# Mutants of an antibody Fv against a DUF7736 domain-containing protein

The binder covered a mostly helical surface of the DUF7736 domain-containing protein, where nonpolar and acidic side chains lay beside short loops, with a segment near the C-terminus completing the site. All structures and binding changes here were computed, and none was measured.

Target sequence: MMDIQRLRNLTTGILHTDIGHVYEDIEAVTGKNGLMTHMIPNMLKAIEPWLKENVTDERYWNKVFDTEHQGEYSLPQPSESERDLMIQRFQAMPDPLLSQFT

Starting Fv: VH: EVQLVESGGGLVQPGGSLRLSCAASGFTFSLYSMNWVRQAPGKGLEWVGEIMFKAFNDTTHYAESVKGRFTISRDDSKNSLYLQMNSLKTEDTAVYYCARQTHFLGDPDPDPYLKDPWGQGTTVTVSS VL: DIVMTQTPLSLSVTPGQPASISCKSSQSLQYSNGRTFFNWVLQKPGQSPQRLIYEVSNRDSGVPDRFSGSGSGTDFTLKISRVEAEDVGVYYCMQFKNKSTFGQGTKLEIK

Numbering runs sequentially along each chain, with binder residues marked VH or VL. Each mutant was built on the template, the best design up to that point.

## VL N98→S

VL N98, in CDR-L3, lay against target D18 and hydrogen-bonded to it. The mutant was predicted to perform better than the starting design and became the template. Serine kept the bond with less bulk, and VL N33 gained a hydrogen bond to target E27, so the light chain may have settled more comfortably.

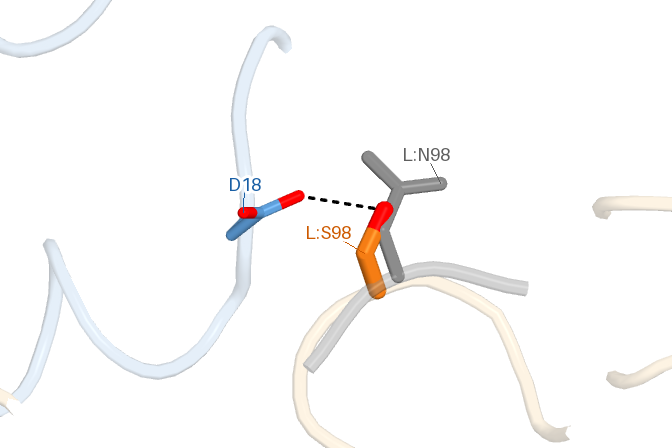
VL N98→S beside target D18, with the old side chain gray, the new one orange and the target blue. Throughout, dashed lines are the polar contacts of just the one model drawn; some don't hold up in repeat predictions, and the text doesn't count them.

## VH H103→E

VH H103, in CDR-H3, touched target I19 and Y23, and its backbone bonded to target T37. The mutation was expected to leave affinity about the same, and the template was kept. Glutamate lay against target M36 and T37 and bonded to the latter's backbone, apparently trading one set of contacts for a comparable one.

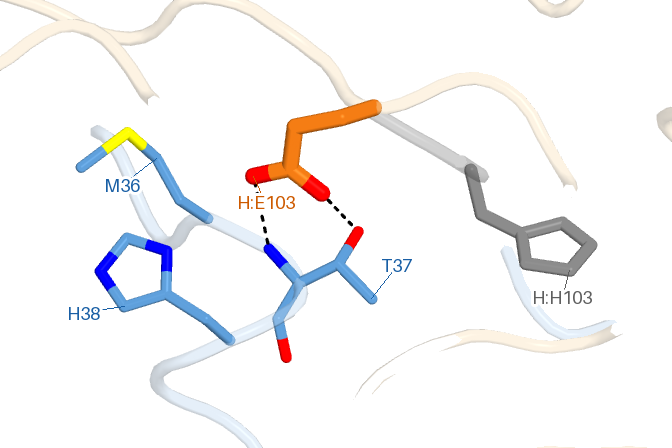
VH H103→E with target M36, T37 and H38, the old binder overlaid on the new pose.

## VL Y31→H

VL Y31, in CDR-L1, hydrogen-bonded to target D18 and lay across G20, H21 and E24. The predicted effect on binding was strongly unfavorable. The mutant could not be placed reliably on the target. Histidine is shorter and more polar than tyrosine, and probably could not cover the same stretch of helix.

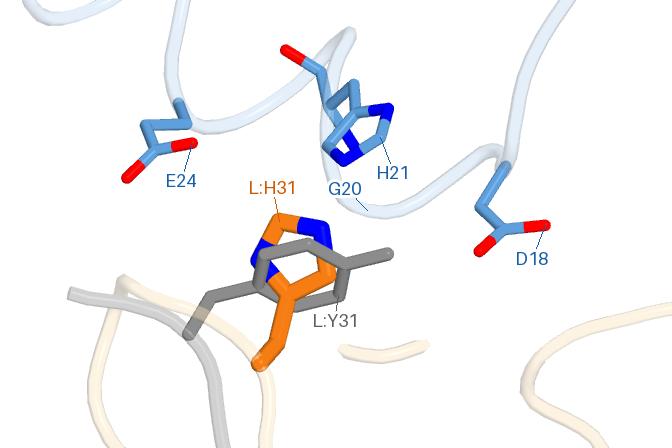
VL Y31→H with target D18, G20, H21 and E24.

## VH L31→G

VH L31, in CDR-H1, rested on target H38 and P96. When glycine was modeled there, the complex was greatly destabilized, and its geometry became uncertain. Removing the side chain likely cost nonpolar packing and may also have loosened the loop.

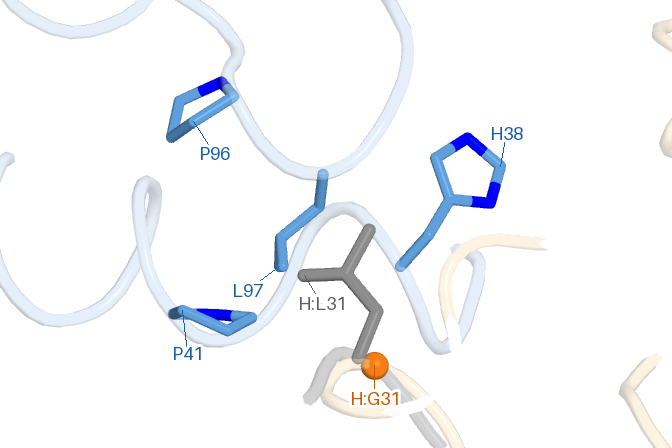
VH L31→G with target H38, P41, P96 and L97.

## VH L31→V + VH F104→P + VL S98→N

VH L31 touched target H38 and P96, and VL S98 bonded to target D18. VH F104 contacted target Y23, G34, L35 and M36, with a backbone hydrogen bond to T37. Together, the mutations were predicted to make the binder stick far less tightly. No dependable structure emerged. Restoring asparagine undid an earlier gain, and valine reaches less far than leucine, but no single mutation could be blamed.

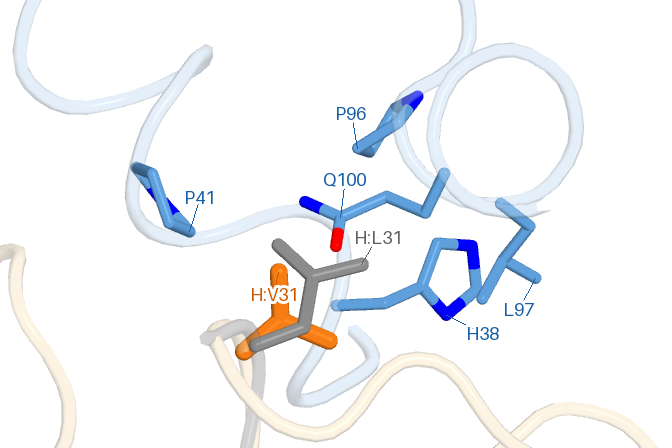
VH L31→V with target H38, P41, P96, L97 and Q100.

## VL R35→Y

VL R35, in CDR-L1, formed a salt bridge with target E27, touched target L35 and bonded to its backbone. In the prediction, this mutant performed far worse than the template, with no clear binding mode. Tyrosine offers bulk without positive charge, so losing the salt bridge and arginine's long reach was a plausible cause.

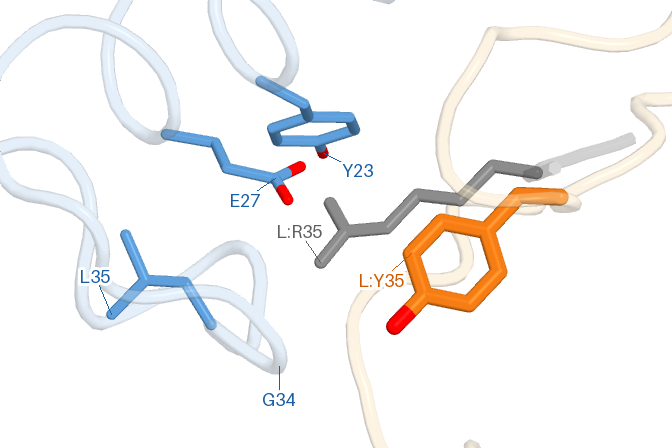
VL R35→Y with target Y23, E27, G34 and L35.

## VH F27→Y + VH L31→G + VL N33→D

VH F27 grazed target Q100, VH L31 rested on target H38 and P96, and VL N33 bonded to target E27. The combination was expected to lower affinity sharply, and its contacts could not be established. The glycine mutation had been damaging alone and may have sufficed, although aspartate near target E27 could have added repulsion.

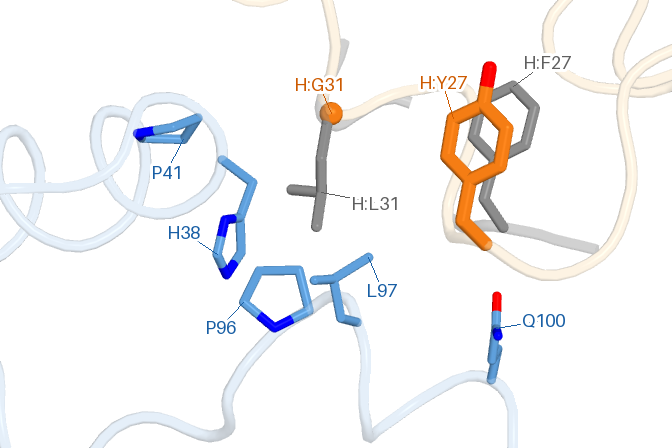
VH L31→G + VH F27→Y with target H38, P41, P96, L97 and Q100.

## VL R35→L + VL F37→G + VL S98→A

VL R35 engaged target E27 and L35, VL F37 covered target G20, and VL S98 bonded to target D18. The computed effect was highly unfavorable for binding, leaving no trustworthy pose. A charge, an aromatic ring and a hydroxyl disappeared at once, and any of these losses could have contributed.

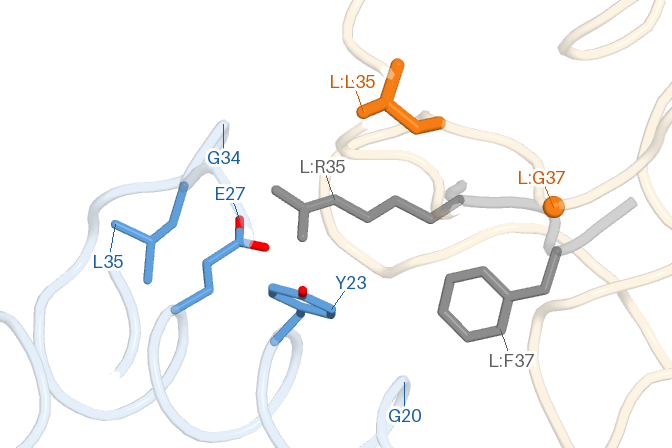
VL R35→L + VL F37→G with target G20, Y23, E27, G34 and L35.

## VH F56→I + VL R35→F + VL F96→V

VH F56, in CDR-H2, sat among target N9, G13, I14, L15, I19, V22 and L44. VL R35 held target E27 and L35, while VL F96 only brushed target I19. With these mutations, the modeled complex was severely destabilized and had no reliable arrangement. Losing arginine again probably mattered, and isoleucine may have underfilled the nonpolar patch, but the effects were not separated.

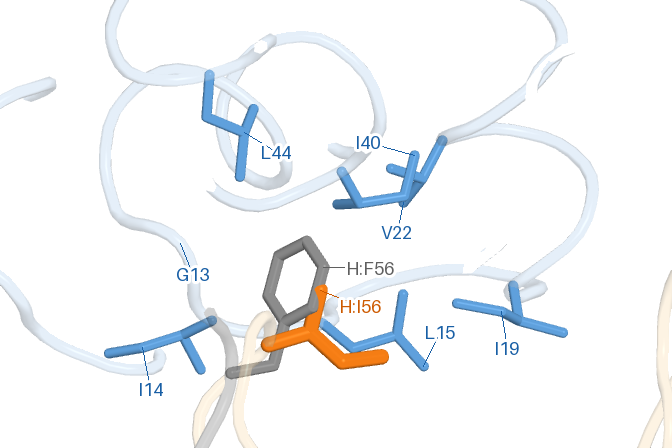
VH F56→I with target G13, I14, L15, I19, V22, I40 and L44.

## VH H103→Y + VH L105→G + VL S32→R

VH H103 touched target I19 and Y23 and bonded through its backbone to T37. VH L105 skimmed target M36, and VL S32 bonded to target E24 through both backbone and side chain. This mutant was predicted to stick more tightly and became the template.

Tyrosine kept histidine's contacts, glycine made no lasting ones, and arginine retained only the backbone bond. Elsewhere, VH Y32 met target T37, VH P108 met target L97, and VH D107 gained a bond to target H38. VH L31 lost target H38, and VL S98 lost its bond to target D18. A resettled CDR-H3 or added positive charge near the acidic helix could explain the gain, but none of the mutations was tested alone.

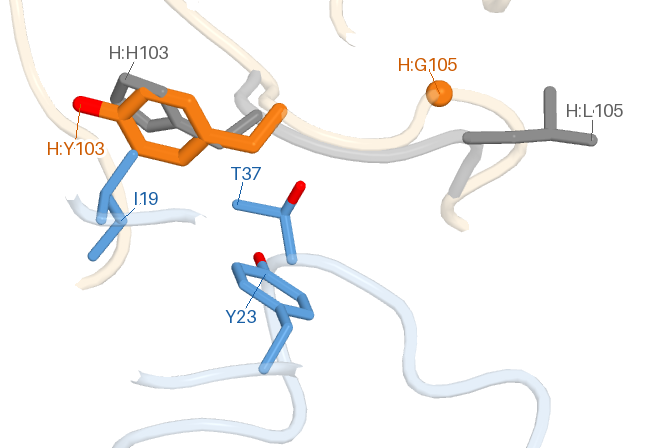
VH H103→Y + VH L105→G with target I19, Y23 and T37.

## VH T102→H

VH T102, in CDR-H3, leaned on target T37. The mutant was predicted to perform worse than the new template. Histidine found no consistent partner, and VH D107 lost a hydrogen bond to target H38, suggesting that the larger ring disturbed the loop's fit.

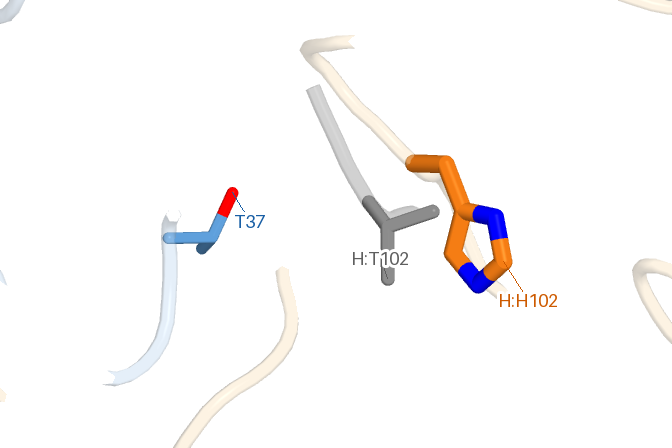
VH T102→H with target T37.

## VL N33→E

VL N33, in CDR-L1, lay against target E24, bonded to it through the binder's backbone, and also bonded to target E27. The mutation was expected to lower affinity. Glutamate held no stable contact, and VH D107 again lost a bond to target H38. An acid probably suited this spot poorly, since it faced like charges and lacked asparagine's hydrogen-bond donor.

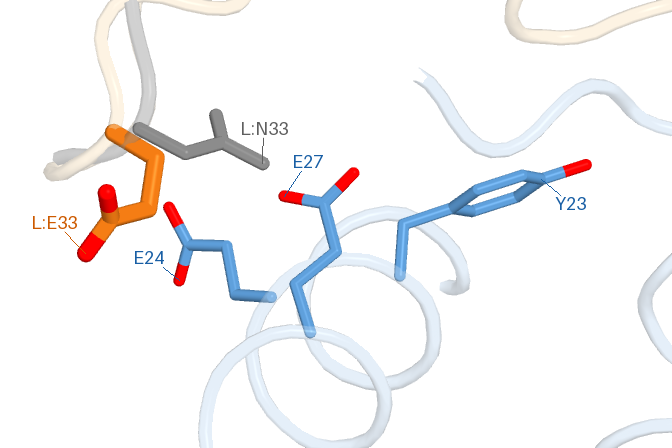
VL N33→E with target Y23, E24 and E27.

## VH D107→L

VH D107, in CDR-H3, sat against target T37 and H38, bonding to both backbones and to the histidine side chain. The predicted effect on binding was unfavorable. Leucine only grazed target M36, and VH P108 lost contact with target L97. A nonpolar side chain cannot accept those hydrogen bonds, which likely anchored the loop.

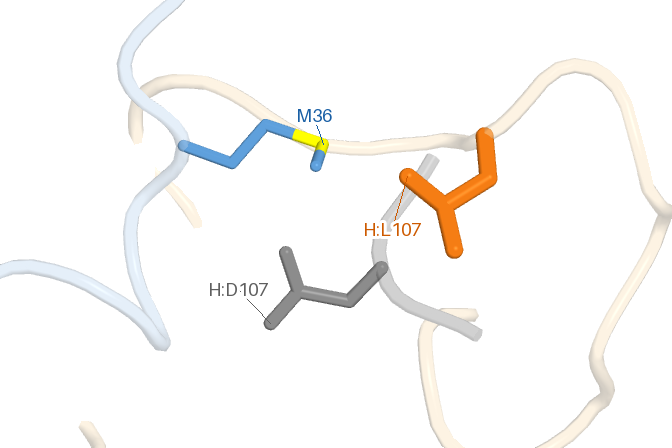
VH D107→L with target M36, the old binder overlaid on the new pose.

## VH F104→P

VH F104, in CDR-H3, now touched target Y23 and bonded through its backbone to target T37. When proline was modeled, the complex was stabilized, and this mutant became the template.

Proline scarcely reached target Y23. However, VH F53 gained packing and VH D107 a hydrogen bond with target T37, and VH K54 replaced VH F53 against target P41. VH Y32 lost target T37, and VH F56 lost target L44. Proline's own contacts did not explain the gain, though its rigidity may have favored a useful loop shape. Its earlier appearance in a much poorer mutant had involved two other mutations and a different template.

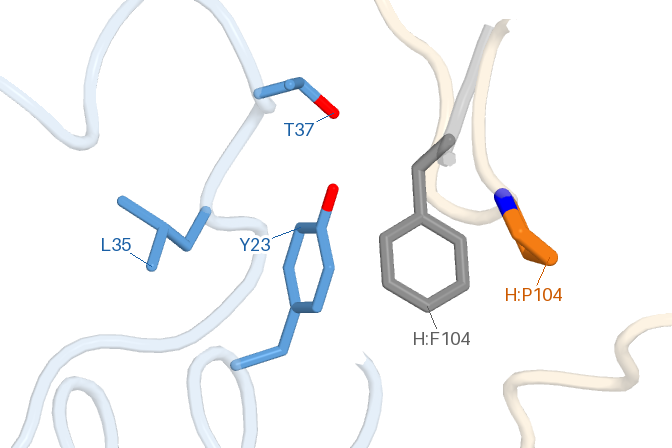
VH F104→P with target Y23, L35 and T37.

## VH M52→I + VH N57→L + VL N33→H

In CDR-H2, VH M52 touched target L15 and I19, and VH N57 shared a backbone-to-backbone hydrogen bond with target G13. VL N33 bonded to target E27. The mutant was predicted to stick less tightly and was not carried forward.

Isoleucine kept only target L15, leucine merely brushed target G13, and histidine bonded to the target's own N33 instead of E27. VH F56 gained target G13 and I40, but VH L31 lost target P96 and VH K54 lost target P41. The losses apparently outweighed the gains, with each mutation's share unknown.

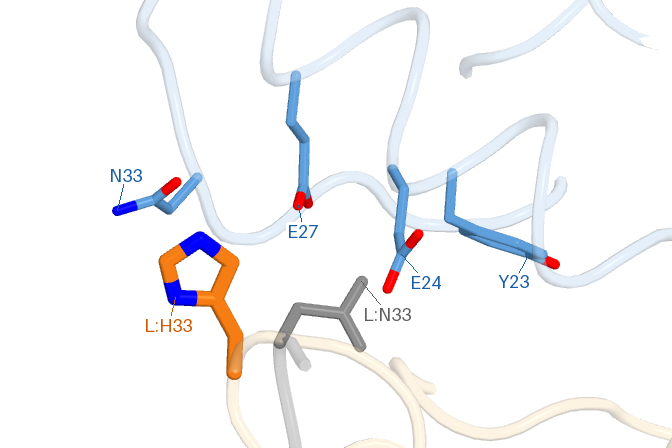
VL N33→H with target Y23, E24, E27 and N33.

## The final design and what the target favored

The best design carried VH H103→Y + VH F104→P + VH L105→G + VL S32→R + VL N98→S. Its predicted binding was far better than that of the starting Fv, and its interface was modeled with confidence.

Final Fv: VH: EVQLVESGGGLVQPGGSLRLSCAASGFTFSLYSMNWVRQAPGKGLEWVGEIMFKAFNDTTHYAESVKGRFTISRDDSKNSLYLQMNSLKTEDTAVYYCARQTYPGGDPDPDPYLKDPWGQGTTVTVSS VL: DIVMTQTPLSLSVTPGQPASISCKSSQSLQYRNGRTFFNWVLQKPGQSPQRLIYEVSNRDSGVPDRFSGSGSGTDFTLKISRVEAEDVGVYYCMQFKSKSTFGQGTKLEIK

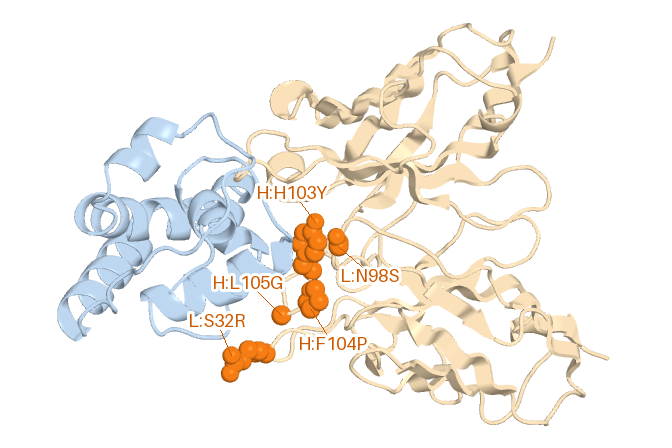
The whole final complex, with the target pale blue, the binder pale orange and side chains that differ from the start as orange spheres.

On the light chain, the predictions favored tyrosine at VL 31 across target G20, H21 and E24, and arginine at VL 35 to pair with target E27. Nearby they favored compact, neutral polar residues: asparagine at VL 33 and serine at VL 98, which again bonded to target D18 in the final model.

On the heavy chain, they favored leucine at VH 31 against target P96 and aspartate at VH 107 against the backbone of target T37. Nonpolar VH M52, F53 and F56 covered the patch around target I19, although none was varied alone. CDR-H3 did best with threonine at VH 102 and proline at VH 104, while VH 103 tolerated quite different side chains.

The predictions argued against stripping the side chain from VH 31, shortening the aromatic at VL 31, removing the charge at VL 35, making VH 107 nonpolar, or placing an acid beside target E24 and E27.